# Antibody Fv variants against a phage tail assembly chaperone

The target was a phage tail assembly chaperone, or possibly one domain of it. Its site comprised helices with adjoining loop and strand residues, and mixed charged with nonpolar side chains.

Target sequence: MKDLLNTSAALDDLLMDEDVLTNGRWIRPDPDRDLRILTKPLGDDYTDMQARLQRKAAQGFGGDTSRLPAAQKRQINAKCLIKHALVNVENCVIGGQELDFDAFCALIQEPRGQKLLGLAFIAANMATDADADELKEAEGN

Starting Fv: VH: QITLKESGPTLVKPTQTLTLTCTFSGFSDTTNGMKASWIRQPPGKALEWLASIYSADVKFYNPSLKSRLTVTKDTSKNQVVLTMTNMDPVDTATYYCARMERRSFDYWGQGTLVTVSS VL: DIQMTQSPSSLSTSVGDRVTITCRASQDISIDLAWYQQKPGKAPKLLIYDASNLQSGVASRFSGSGSGTDFTFTISSLQPEDVATYFCQQGDYSSFTFGQGTKLEIK

Nothing was tested at the bench: all structures and effects on binding were computed. Numbering is sequential along each chain, and residues belong to the target unless assigned to VH or VL. Each step was made from the best design so far, called the reference, which only an improvement replaced.

## CDR-H2, CDR-H3 and the VL loops

In step 1, the binder was changed by VH valine 58 to tyrosine and VL tyrosine 93 to arginine. What followed for predicted binding was a large impairment. VH Val58 had rested against Ala106, Leu107 and Glu110, while VL Tyr93 had covered Ile82, Asp102, Cys105 and Ala106 and hydrogen-bonded to Asp102. The variant could not be placed reliably. Either added bulk or added charge may have disturbed this largely nonpolar patch.

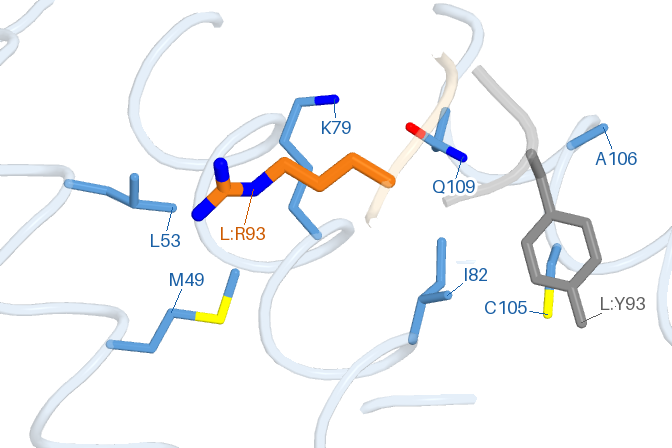
VL tyrosine 93 (gray) to arginine (orange), overlaid on the reference pose, with target residues including Ile82, Cys105 and Ala106 in blue. These views use one predicted model apiece and draw its polar contacts as dashes; the discussion ignores those that don't recur across predictions.

In step 2, the expected effect on affinity of VH phenylalanine 60 to arginine with VH methionine 100 to isoleucine was beneficial. VH Arg60 kept the ring's contacts with Ala106 and Glu110 and added a salt bridge to Glu110, whereas VH residue 100 only grazed Asp102 in either form. Elsewhere, VH Ser55 gained a hydrogen bond to Asp100. Charge pairing was a plausible cause, although neither mutation was isolated. Both were carried forward.

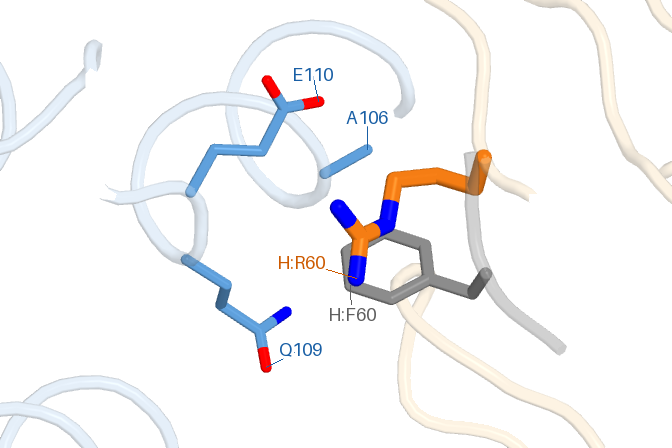
VH phenylalanine 60 to arginine, beside target Ala106, Gln109 and Glu110.

Step 3 put VH arginine 102 to tyrosine and VL aspartate 28 to tryptophan on the binder, and modelled binding fell far below the reference. VH Tyr102 preserved the contact with Phe101 and the backbone hydrogen bond to Asp102, but removed a positive charge near that acid. VL Trp28 lay against Arg52, giving up the aspartate's salt bridge there and its contact with Met49. Either mutation could have been responsible.

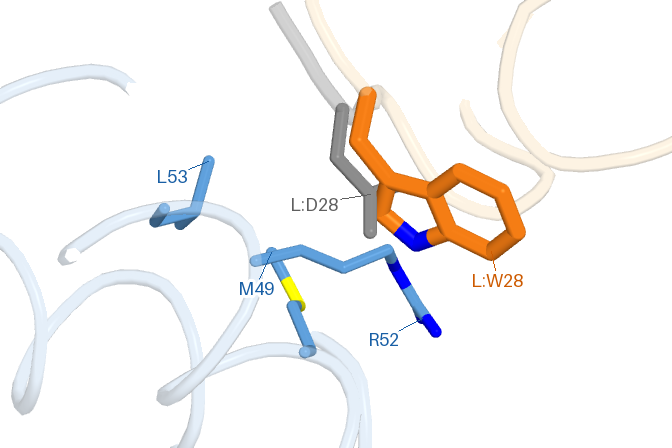
VL aspartate 28 to tryptophan, with target Met49, Arg52 and Leu53.

## CDR-L3 and its neighbours

In step 4, VL aspartate 28 to serine and VL tyrosine 93 to valine brought a severe impairment of predicted binding. VL Ser28 lost the Arg52 salt bridge. VL Val93 touched Lys79 and Ile82 but no longer Asp102, Cys105 or Ala106, suggesting that it was too short to span the patch.

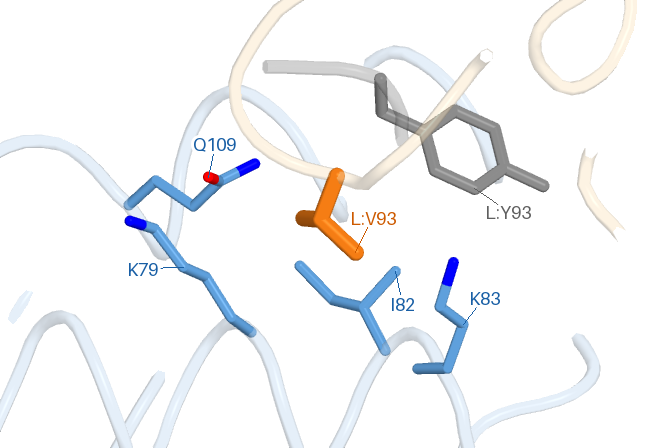
VL tyrosine 93 to valine near target Lys79 and Ile82, with the reference overlaid on the new pose.

The computed effect on affinity of step 5, VL aspartate 92 to glutamate with VL tyrosine 93 to aspartate, was strongly detrimental. VL Asp92 had made a salt bridge to Lys79 and a backbone hydrogen bond to Gln109. No dependable pose emerged, but replacing a packed ring with a carboxylate near Asp102 could have both opened a gap and introduced repulsion.

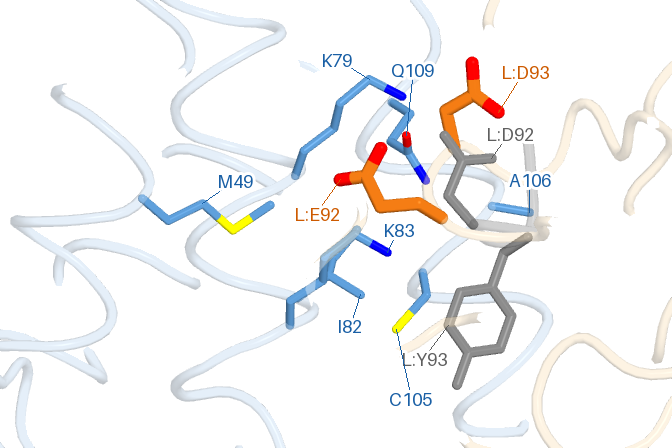
VL aspartate 92 to glutamate and tyrosine 93 to aspartate, overlaid on the reference pose near target Lys79, Ile82 and Gln109.

With VH arginine 102 to lysine and VL tyrosine 93 to phenylalanine in step 6, predicted binding was down against the reference. VH Lys102 retained the backbone hydrogen bond to Asp102 but lost contact with Phe101, while VL Phe93 packed as tyrosine had. The flat guanidinium, the tyrosine hydroxyl or both may therefore have mattered.

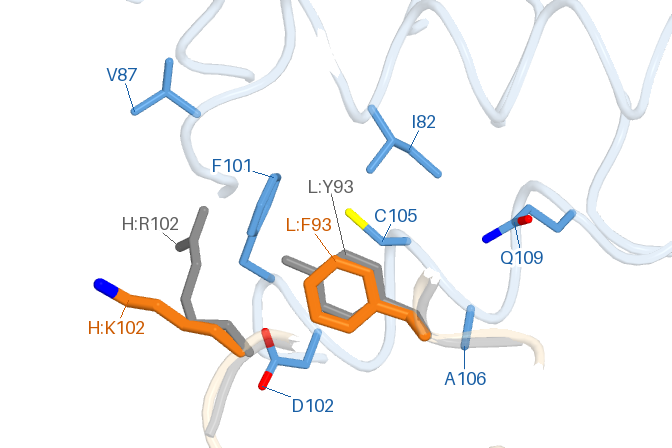
VH arginine 102 to lysine and VL tyrosine 93 to phenylalanine, with target Ile82, Phe101 and Asp102.

Step 7 changed VL glycine 91 to asparagine and VL tyrosine 93 to leucine, and modelled binding was impaired. VL Asn91 made a backbone hydrogen bond to Lys83, which glycine had only brushed. VL Leu93 lay against Lys79, Ile82 and Lys83, leaving Asp102, Cys105 and Ala106. Nonpolar character alone apparently did not reproduce the ring's reach, though the loss of glycine may also have counted.

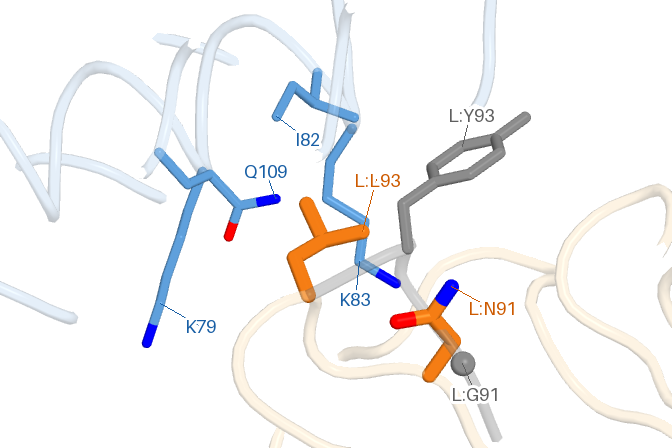
VL glycine 91 to asparagine and tyrosine 93 to leucine near target Lys79, Ile82 and Lys83, with the reference overlaid on the new pose.

For step 8, VL aspartate 32 to glutamine with VL aspartate 92 to threonine, no appreciable effect on affinity was expected. Their respective salt bridges to Lys83 and Lys79 disappeared and the pose shifted, giving CDR-H2 new contacts with Ile94, Glu98 and Arg112. These may have offset the losses. The reference was kept.

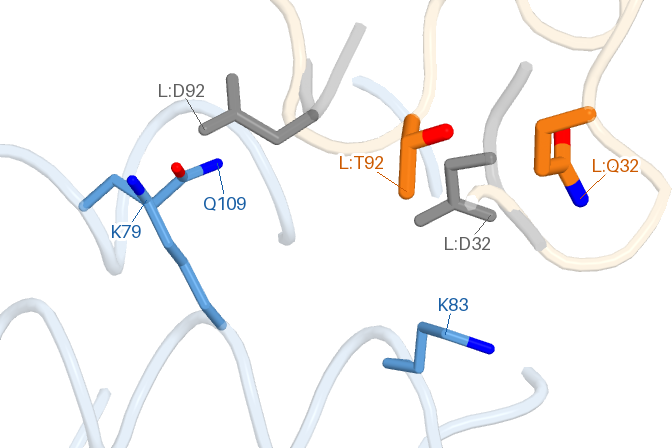
VL aspartate 32 to glutamine and aspartate 92 to threonine, with target Lys79, Lys83 and Gln109.

## The VH loops

Step 9 placed VH serine 55 to histidine on the binder, and predicted binding dropped sharply. Serine had hydrogen-bonded to the backbone and side chain of Asp100, whereas histidine merely leaned on it. Neighbouring VH Ala56 and VH Val58 lost contacts with Gln97, Leu99 and Ala103, suggesting that the ring crowded the loop away from the target.

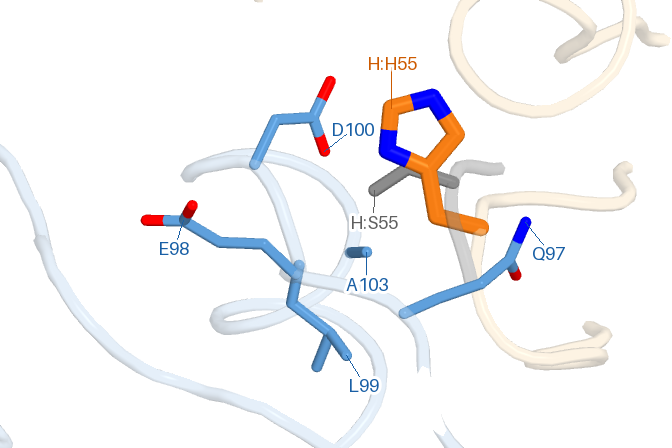
VH serine 55 to histidine, with target Gln97, Leu99, Asp100 and Ala103.

In step 10, the binder was changed by VH arginine 103 to leucine. What followed for modelled binding was enhancement. Arginine had made no lasting target contact, and leucine only skimmed Lys83. However, VL Gly91 gained a backbone hydrogen bond to Lys83, and VH Arg102 bonded to the Val87 backbone. Removing a positive charge near the lysine may have let the loops settle closer. This variant became the reference.

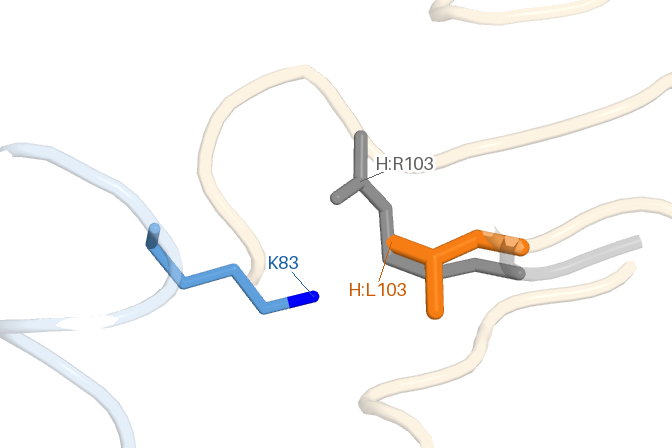
VH arginine 103 to leucine, beside target Lys83.

## The VL aspartates

The predicted effect on affinity of VL aspartate 92 to tyrosine, in step 11, was highly detrimental. The aspartate had paired with Lys79 and bonded through its backbone to Gln109, whereas the variant had no well-defined pose. There may have been too little room for a ring.

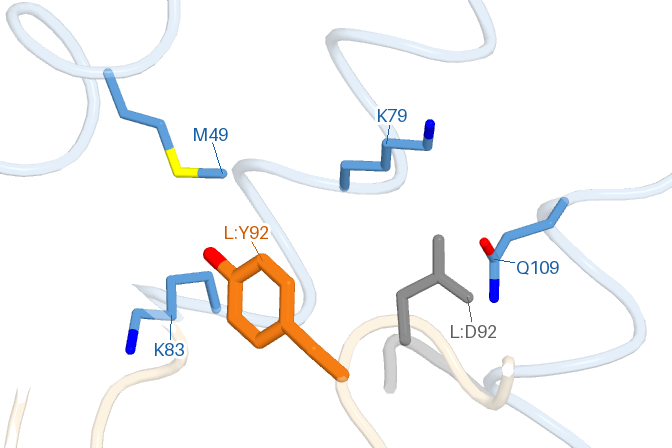
VL aspartate 92 to tyrosine, with target Lys79, Lys83 and Gln109.

With VL aspartate 32 to methionine in step 12, computed binding was flat against the reference. Methionine still lay along Lys83 without the salt bridge, so the charge pair seemed dispensable. The mutation was not retained.

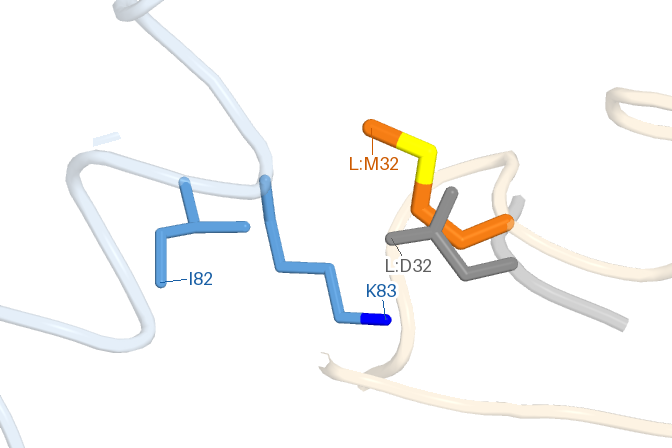
VL aspartate 32 to methionine, beside target Ile82 and Lys83.

Step 13 changed VL aspartate 28 to isoleucine, with no net effect on predicted binding. Isoleucine kept the Met49 contact and traded the Arg52 salt bridge for packing against the same residue, apparently an even exchange. The reference stood.

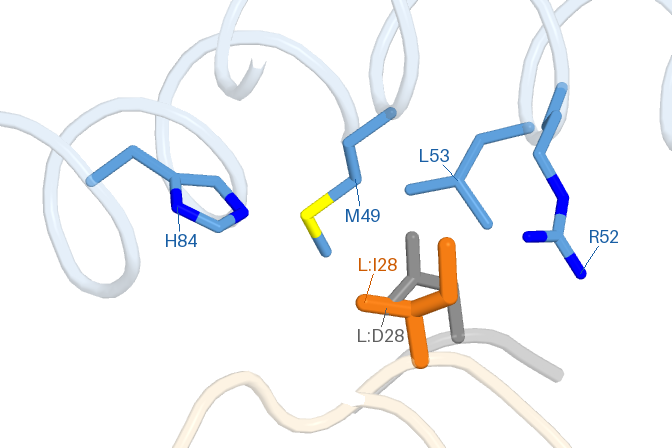
VL aspartate 28 to isoleucine, with target Met49, Arg52 and His84.

## CDR-H2 and CDR-L3 around Ala106

In step 14, the expected effect on affinity of VH arginine 60 to asparagine with VL tyrosine 93 to arginine was severely detrimental. The shorter, neutral VH Asn60 scarcely reached Ala106 or Glu110 and forfeited the salt bridge. VL Arg93 paired with Asp102 but lost Ile82, and VH Arg102 left Val87 and Phe101. The new charge pair seemingly could not make up for these combined losses.

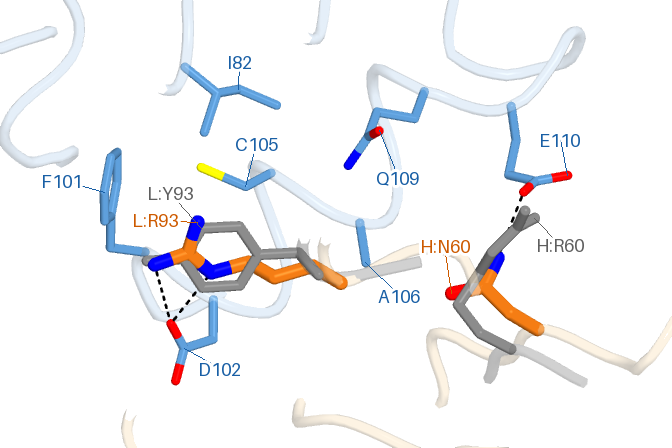
VH arginine 60 to asparagine and VL tyrosine 93 to arginine, with target Ile82, Asp102 and Glu110.

With VH alanine 56 to leucine and VH arginine 60 to lysine in step 15, modelled binding rose above the reference. Alanine had touched Gln97 and Leu99, whereas leucine nestled against Ile94 and Leu99 and bonded through its backbone to Arg112. VH Lys60 kept the Glu110 salt bridge and added a hydrogen bond to the Ala106 backbone. Fuller nonpolar packing, the lysine's fit or both may have helped, even though VH Ser55 lost its bonds to Asp100. Both mutations were carried forward.

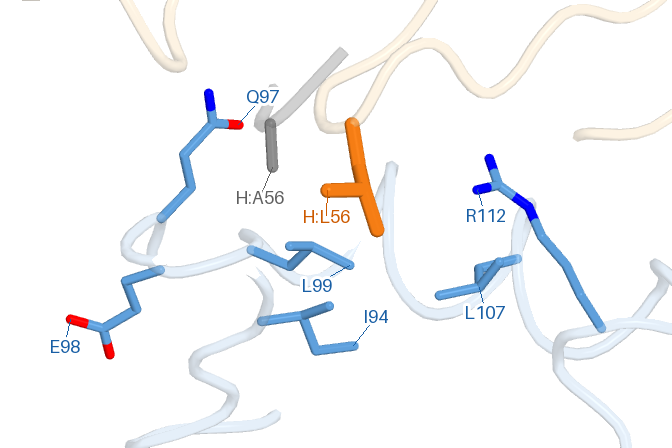
VH alanine 56 to leucine, with target Ile94, Leu99 and Arg112.

## The VL loops around Lys83

In step 16, VL serine 30 to glutamine led to an impairment of predicted binding. Serine had sat against Lys83 and hydrogen-bonded to its backbone. Glutamine engaged His84 instead, and VL Asp28 lost its own bond to that histidine, suggesting that the shorter side chain fitted this network better.

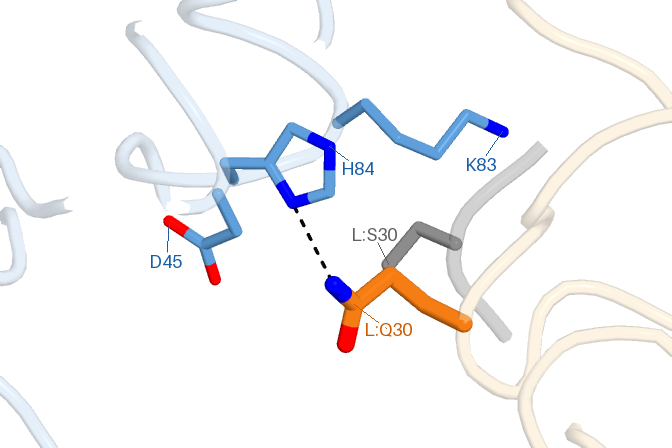
VL serine 30 to glutamine, with target Asp45, Lys83 and His84.

The computed effect on affinity of step 17, VL aspartate 92 to phenylalanine, was strongly detrimental. The aspartate had bonded through its backbone to Gln109, and the variant could not be positioned with confidence. Since tyrosine had behaved alike, while threonine had been tolerated in a double mutant, aromatic bulk was a likelier cause than lost charge.

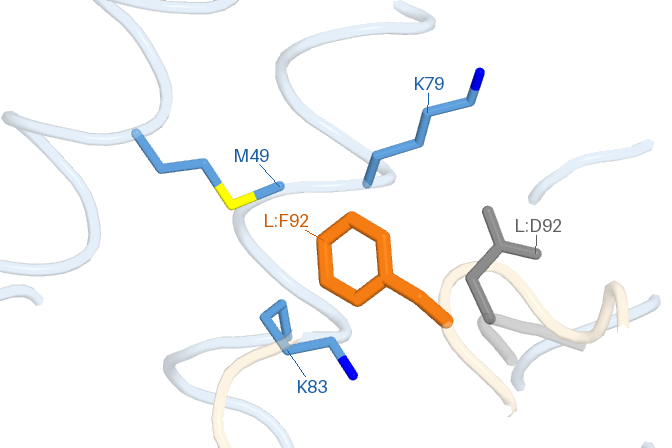
VL aspartate 92 to phenylalanine, with target Met49, Lys79 and Lys83.

## The whole interface

The best design came from step 15 and was predicted to bind far better than the start. It carried Leu56, Lys60, Ile100 and Leu103 in VH, with VL unchanged.

Final Fv: VH: QITLKESGPTLVKPTQTLTLTCTFSGFSDTTNGMKASWIRQPPGKALEWLASIYSLDVKKYNPSLKSRLTVTKDTSKNQVVLTMTNMDPVDTATYYCARIERLSFDYWGQGTLVTVSS VL: DIQMTQSPSSLSTSVGDRVTITCRASQDISIDLAWYQQKPGKAPKLLIYDASNLQSGVASRFSGSGSGTDFTFTISSLQPEDVATYFCQQGDYSSFTFGQGTKLEIK

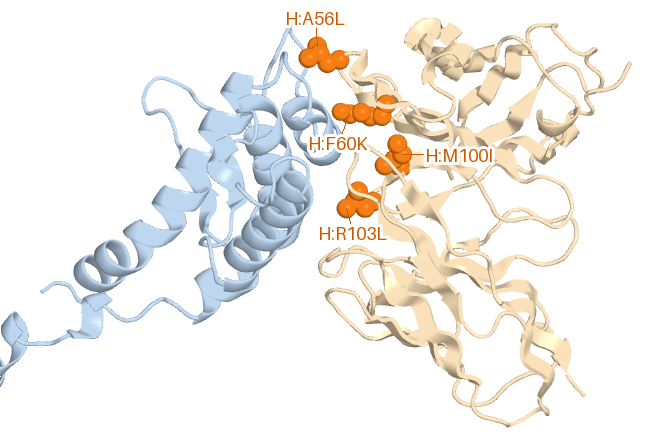
The final complex, with the target pale blue, the binder pale orange and side chains differing from the start as orange spheres.

In VH, the predictions favored a basic residue at 60 facing Glu110, leucine at 56 against Ile94 and Leu99, a small serine at 55, and leucine over arginine at 103. VH Arg102 held the surface around Val87 and Phe101. VH Lys35, paired with Asp100 and Asp102, and VH Tyr54, against Ala103 and Ala106, also carried the interface but were never varied.

In VL, they favored serine at 30 and tyrosine at 93, spanning Ile82 and Ala106. Every variant lacking that tyrosine fared worse, although each had a second mutation. The aspartates at VL 28 and 32 could each give way to a nonpolar side chain that kept contact. The clearest things to avoid were rings at VL 92 and VH 55, and the longer glutamine at VL 30.